Interviewer: The target is a bacterial microcompartment domain-containing protein from Eubacteriales: MKIELINGVSRGTLEIIARKISDRTITDRILQNEFTAVGLCQGDIVSMLVASDIAEKTSDVVVSEISGVCPQHITCLGIFGDVTSVEASLAVIESRLNKK

The starting nanobody, numbered sequentially rather than by an antibody scheme, is: QVQLVESGGGLVQPGGSLRLSCAASGFGDYEFAAYDLGWFRQAPGQGLEAVAAISPFRGRTYYADSVKGRFTISRDNSKNTLYLQMNSLRAEDTAVYYCAAKKPSDDPLSLDYDYWGQGTLVTVSS

This is the structural model for those sequences.
């Protein structure tokens, strides 16, 4: 599982991410600069659904699939919020799922 | 019902080393990994002083100037344990050491922690 954090995410990066999310409610919030940090997880679909649930239960974040990766059974999860909330979610994801 | 229990304190000579441990329990599922963790100390007759802190993700570390280069904070989320490796100990390091946990904030070295251990005594003396 690949896990990364972007703090103070750049406008161009947000625009790339927003184009890869189908949910217009989430993309509108991203493009209105509502979120200061983005957590990124990449792995098999089952693990990413578990990571998504962990993230939402751990802190005040918004989660979405980031499509446009062309994987067999691999997807990317975006986790959006302030840096402390995203860090908390990523820490729990890493603690629970990175031991495989 | 969160509990933090320190161990590893004792008597050591100047220049010596000790490793403190803090065992955490009573956090809900996953929650220990999400916390800022810190070590604090109180020397006899003194106020509480921050020593070191460590953030949840990728373990960013913070140190008081008085301990930089001598002390190393670390965490093991799989064991719900916080550590403090103390090297090159000095007489002024003599204190009761407390571990603490809080929801992440902009200032991990602040004293506004939510949960505190009961402390372990470290004495540095000839």
């Amino acid at each position: 599982m690949k896990i990364e954090l972007i703090n103070g995410v750049s406008r161009g990066t947000l625009e790339i991410i927003a184009r890869k999310i189908s949910d217009r409610t989430i993309t509108d919030r991203i493009l209105q600069n509502e979120f200061t940090a983005v957590g990124l997880c990449q792995g098999d679909i089952v693990s990413m659904l578990v990571a998504s649930d962990i993230a939402e239960k751990t802190s005040d974040v918004v989660v979405s699939e980031i499509s446009g990766v062309c994987p067999q059974h691999i997807t990317c999860l975006g986790i959006f919020g302030d840096v402390t909330s995203v860090e908390a979610s990523l820490a729990v994801i890493e603690s629970r799922l990175n031991k495989k | 019902q969160v509990q933090l229990v320190e161990s590893g304190g004792g008597l050591v000579q100047p220049g010596g080393s000790l490793r403190l441990s803090c065992a955490a329990s009573g956090f809900g599922d996953y929650e220990f990994a999400a916390y800022d963790l810190g070590w604090f100390r109180q020397a006899p007759g003194q106020g509480l002083e921050a020593v070191a802190a460590i953030s949840p993700f990728r373990g960013r570390t913070y140190y008081a100037d008085s301990v930089k280069g001598r002390f190393t904070i670390s965490r093991d989320n799989s064991k719900n344990t916080l550590y403090l490796q103390m090297n090159s100990l000095r007489a002024e390091d003599t204190a009761v050491y407390y571990c603490a946990a809080k929801k992440p904030s902009d200032d991990p070295l602040s004293l506004d922690y939510d949960y505190w251990g009961q402390g372990t005594l470290v004495t540095v003396s000839s």

Designer: All structures and outcomes here are computed predictions, and real binding may differ.

Interviewer: I'm curious whether F57I leaves the target bound more firmly than the starting sequence does.

Designer: No, far less firmly, by prediction. The binder's Phe57, in CDR2, lies against target Ile3 and Leu5 on a strand and Glu87, Leu90 and Ala91 on a helix. With isoleucine, no reliable binding arrangement emerges. A smaller, branched side chain probably cannot span this largely nonpolar patch.

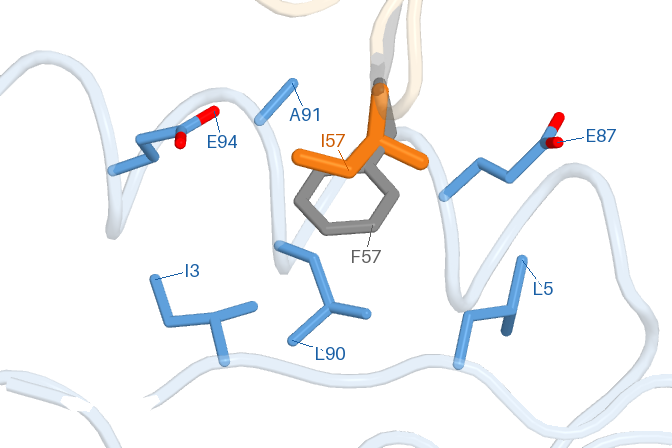
F57I, with the old side chain gray, the new one orange, and target Ile3, Leu5, Glu87, Leu90, Ala91 and Glu94 blue. Only one of the repeated predictions is pictured each time, with dashes for its possible hydrogen bonds; the text counts only contacts that most of the models share.

Interviewer: What is the expected outcome of F57L?

Designer: Binding is likely impaired, so the starting design remains the parent sequence. This variant cannot be placed confidently either. Leucine is hydrophobic too, which suggests the ring's size and flat shape matter.

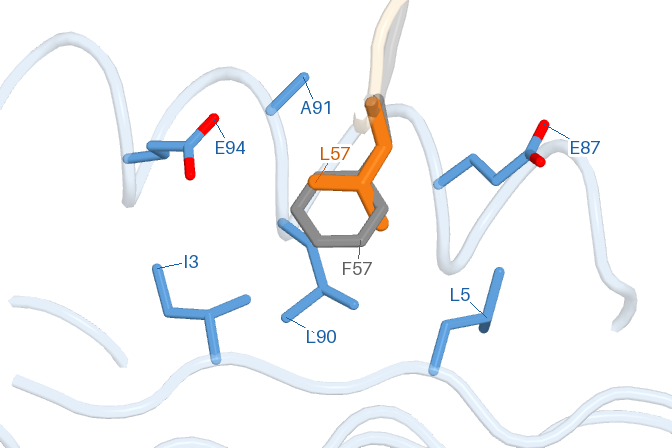
F57L beside target Ile3, Leu5, Glu87, Leu90 and Ala91.

Interviewer: Is Y30Q deleterious to binding?

Designer: No, it is predicted to be about neutral, and tyrosine stays. In CDR1, Tyr30 rests against target Arg96. Glutamine keeps that contact and adds target Val92, so a ring seems dispensable here.

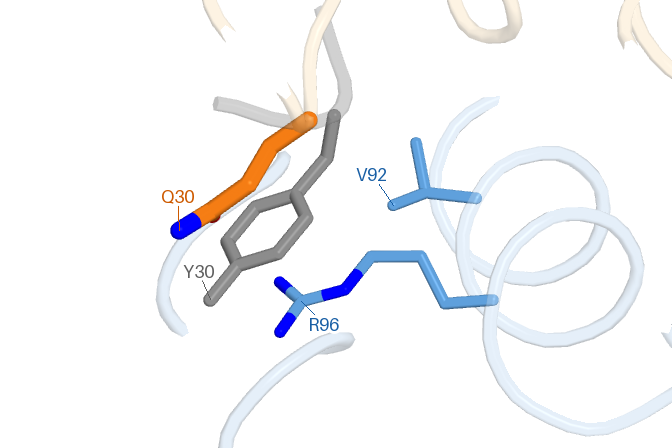
Y30Q beside target Val92 and Arg96.

Interviewer: Does E31M improve complementarity at the interface?

Designer: Yes, predicted binding improves, and the change joins the parent sequence. Glu31 in CDR1 has no lasting contact, whereas methionine settles against Thr58 and Val92 on the target's helices. A flexible nonpolar chain plausibly suits their methyl groups better than a charge does. The gain comes despite binder Arg58 losing its salt bridge to target Glu94.

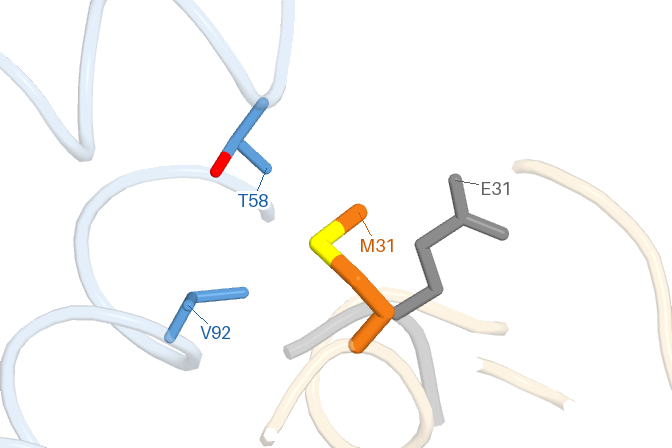
E31M beside target Thr58 and Val92.

Interviewer: Is Y30M harmful or helpful?

Designer: Harmful, the prediction suggests. In this parent sequence Tyr30 meets target Ser95 and Arg96, and methionine keeps only Arg96. Since glutamine is tolerated, this polar spot may prefer a side chain with some polar character.

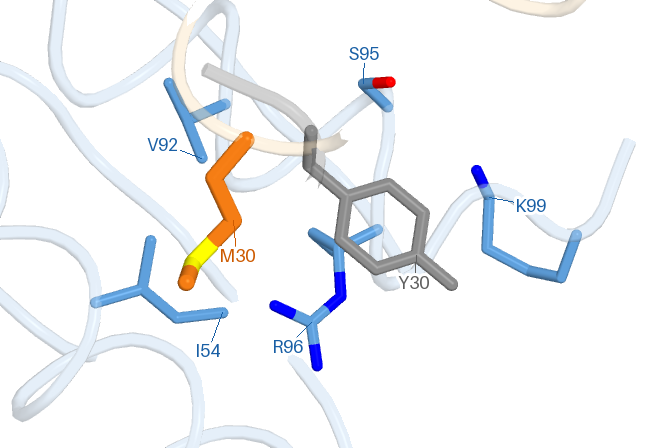
Y30M beside target Ile54, Val92, Ser95, Arg96 and Lys99.

Interviewer: Would P56A hold the target more firmly than the parent sequence does?

Designer: No, about as firmly in the prediction, so it is not adopted here. Pro56 in CDR2 grazes target Glu87, Ala88 and Ala91, and alanine grazes only Ala91. Binder Pro104 gains contact with target Ala88, while binder Tyr30, Met31 and Ala33 lose target Ser95, Val92 and Ala91, respectively. These shifts may offset each other.

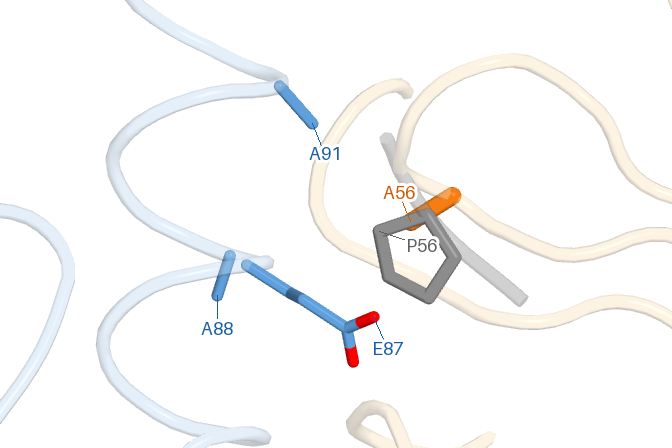
P56A beside target Glu87, Ala88 and Ala91.

Interviewer: How is D106S expected to compare with the parent sequence?

Designer: It is likely comparable, and aspartate stays. Asp106 in CDR3 only brushes target Thr84, and serine makes no stable contact, so little seems at stake.

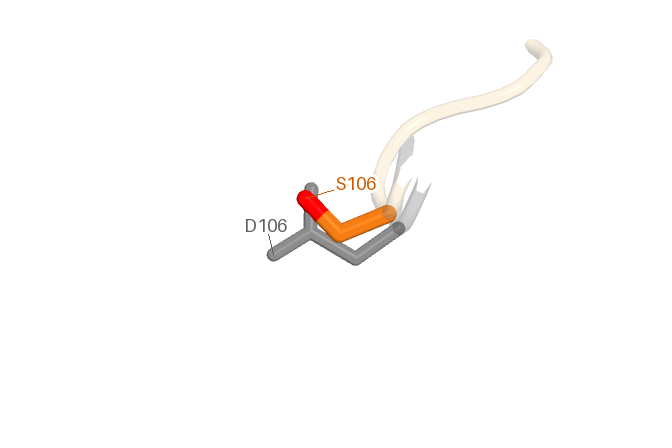
D106S, with no target residue close enough to draw.

Interviewer: Is A33F deleterious?

Designer: Yes, it is predicted to be severely deleterious. Ala33 in CDR1 sits against target Ala91 and Val92, and the variant yields no dependable complex. There is probably no room for a ring so near the helix.

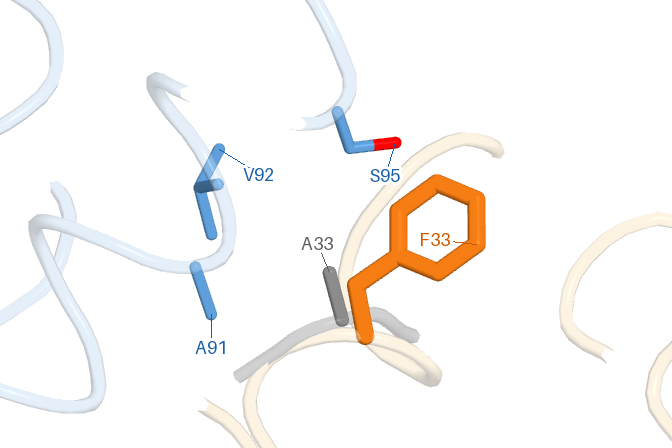
A33F beside target Ala91, Val92 and Ser95.

Interviewer: Does R58L improve the fit to the target?

Designer: No, modelled binding worsens. The binder's Arg58, in CDR2, forms a salt bridge with Glu4 on the target's strand. Leucine leans on target Leu5 instead, and that nonpolar contact apparently cannot replace the charge pairing.

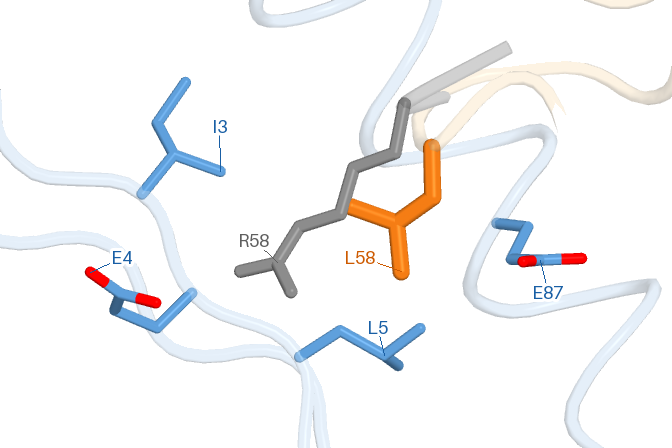
R58L beside target Ile3, Glu4, Leu5 and Glu87.

Interviewer: Does K103R harm or help?

Designer: It is predicted to help, and it is carried forward. Lys103 in CDR3 has no consistent partner, while arginine hydrogen-bonds to the backbone of target Thr58. Both are positive, so the gain probably comes from arginine's longer reach and additional hydrogen-bond donors.

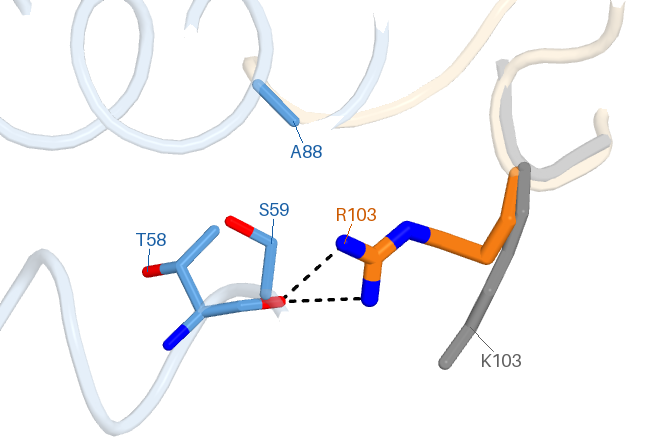
K103R beside target Thr58, Ser59 and Ala88.

Interviewer: I'd appreciate your insight on whether A34I leaves the target more firmly bound.

Designer: No, it is expected to be bound far less firmly. Ala34 in CDR1 lightly touches target Thr58, Ala88 and Val92, and with isoleucine the binder's placement becomes uncertain. Light contact need not mean spare room, and the branched chain may crowd the helices.

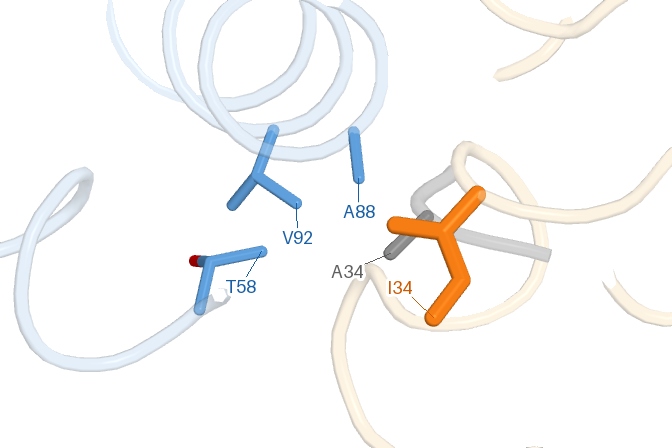
A34I beside target Thr58, Ala88 and Val92.

Interviewer: Give me the expected outcome of F57N.

Designer: Binding is likely much impaired. Phe57 bridges the target's strand and helix, whereas asparagine gives no trustworthy arrangement. A short polar amide is presumably a poor partner for target Ile3, Leu5 and Leu90.

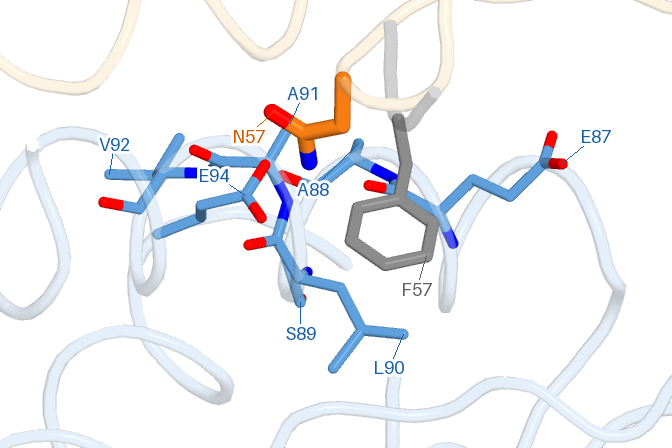
F57N laid onto the parent sequence's pose, near target Glu87, Ala88, Leu90, Ala91 and Glu94.

Interviewer: Is F57M deleterious to binding?

Designer: Yes, deleterious, as computed. Of the ring's target contacts, methionine retains only Glu87. Binder Met31 also loses target Thr58, and binder Arg58 loses a hydrogen bond to the backbone of target Ile3. The rigid ring may help seat the rest of the interface.

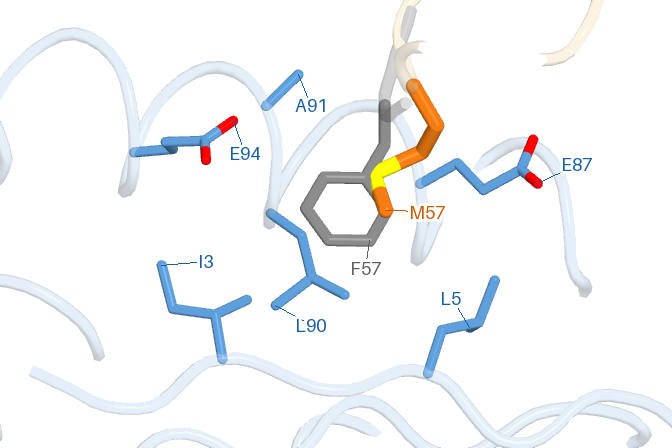
F57M beside target Ile3, Leu5, Glu87, Leu90 and Ala91.

Interviewer: Does P56A improve complementarity in the current parent sequence?

Designer: Yes, predicted binding improves, and the change is kept. Alanine again skims only target Ala91, giving up proline's faint contacts with Glu87 and Ala88. Binder Pro104 now gains both of those residues, although binder Tyr30 loses target Ser95 and binder Ala33 loses target Ala91.

This variant differs from the earlier P56A variant only by K103R, so the benefit appears to depend on that arginine. Perhaps its hydrogen bond and the smaller alanine together let CDR3 settle closer.

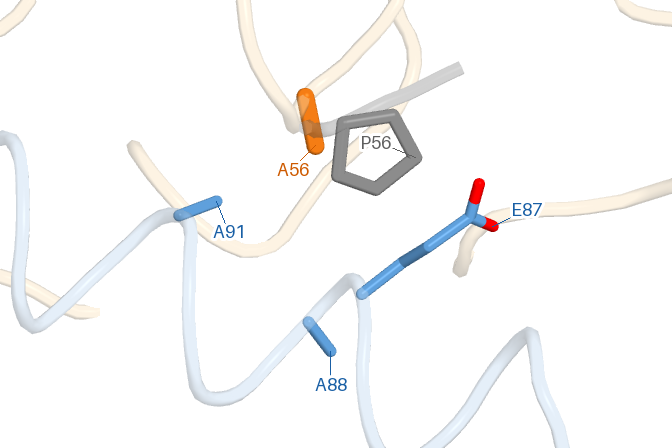
P56A beside target Glu87, Ala88 and Ala91.

Interviewer: Is Y30W harmful or helpful?

Designer: Neither, going by the prediction, so tyrosine remains. Tryptophan keeps its contact with target Arg96 and adds Ser95 without clear benefit. Like tyrosine and glutamine, it can donate a hydrogen bond, which fits a preference for some polarity, though no such bond is seen.

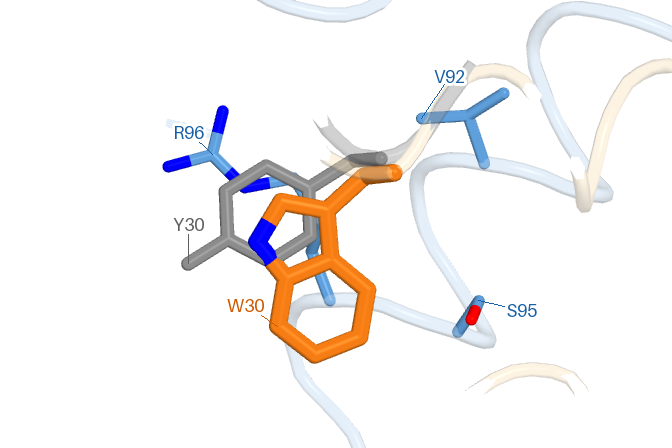
Y30W beside target Val92, Ser95 and Arg96.

Interviewer: I wonder whether F57A holds the target more firmly than the parent sequence does.

Designer: No, far less firmly, as modelled. No convincing complex forms. A lone methyl group would presumably leave bare most of the patch the ring covers, from target Ile3 and Leu5 across to Leu90 and Ala91.

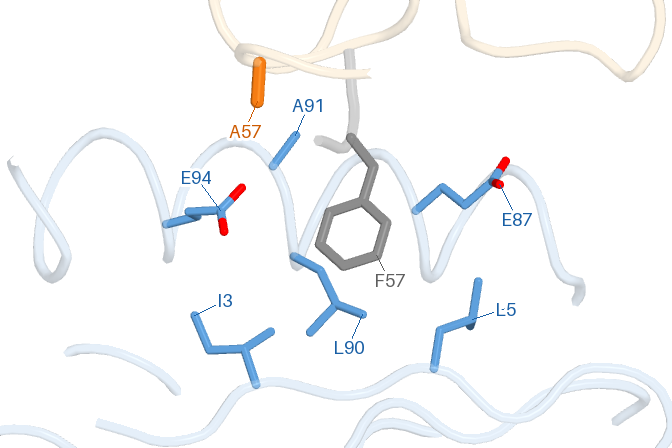
F57A laid onto the parent sequence's pose, near target Ile3, Leu5, Glu87, Leu90 and Ala91.

Interviewer: What outcome is expected for P104S?

Designer: Binding is likely impaired. Pro104 in CDR3 nestles against Thr84, Glu87 and Ala88 on the target's helix, while serine manages only a slight touch on Thr84. Proline probably supplies both a packing surface and stiffness in the loop.

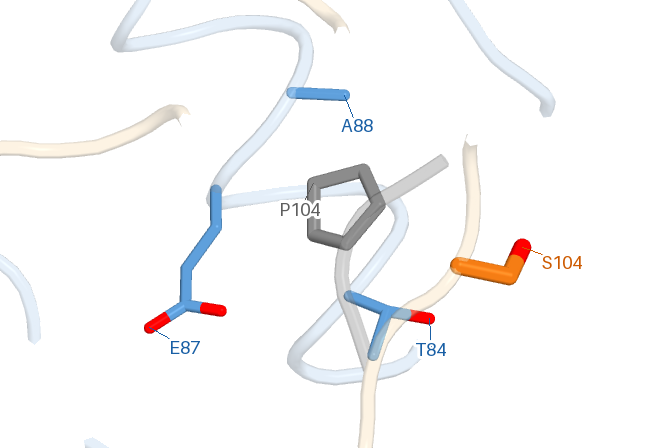
P104S beside target Thr84, Glu87 and Ala88.

Interviewer: Which variant ranks best overall?

Designer: The one combining E31M, P56A and K103R. It is predicted to bind far better than the starting sequence, with a confidently modelled interface: QVQLVESGGGLVQPGGSLRLSCAASGFGDYMFAAYDLGWFRQAPGQGLEAVAAISAFRGRTYYADSVKGRFTISRDNSKNTLYLQMNSLRAEDTAVYYCAAKRPSDDPLSLDYDYWGQGTLVTVSS

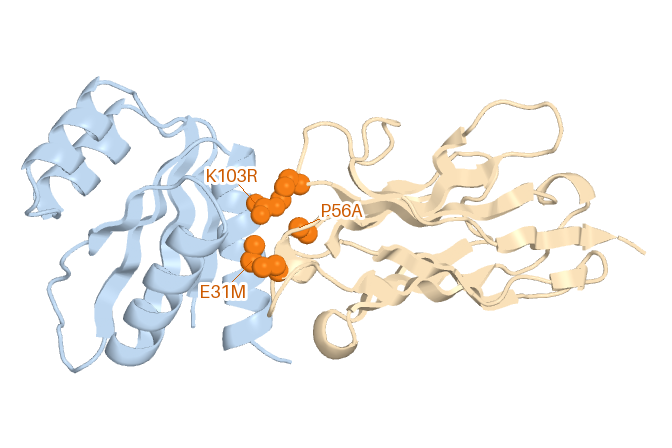
The whole final complex, with the target pale blue, the binder pale orange, and the side chains changed by E31M, P56A and K103R as orange spheres.

Interviewer: What does this target want from a binder?

Designer: The predictions favor phenylalanine at binder position 57, covering the patch between the target's strand and helix. Around it, they favor arginine at 58 for target Glu4 and the Ile3 backbone, nonpolar methionine at 31 against target Thr58, arginine at 103 for that threonine's backbone, and proline at 104 against the helix. Alanine is preferred at binder 33 and 34, and at 56 once Arg103 is present.

Binder position 30 is more forgiving, accepting tyrosine, glutamine or tryptophan, and 106 takes aspartate or serine. The predictions argue against methionine at 30, bulk at 33 or 34, trading the charge at 58 for leucine, serine at 104, and any of the smaller, nonaromatic replacements tried at 57.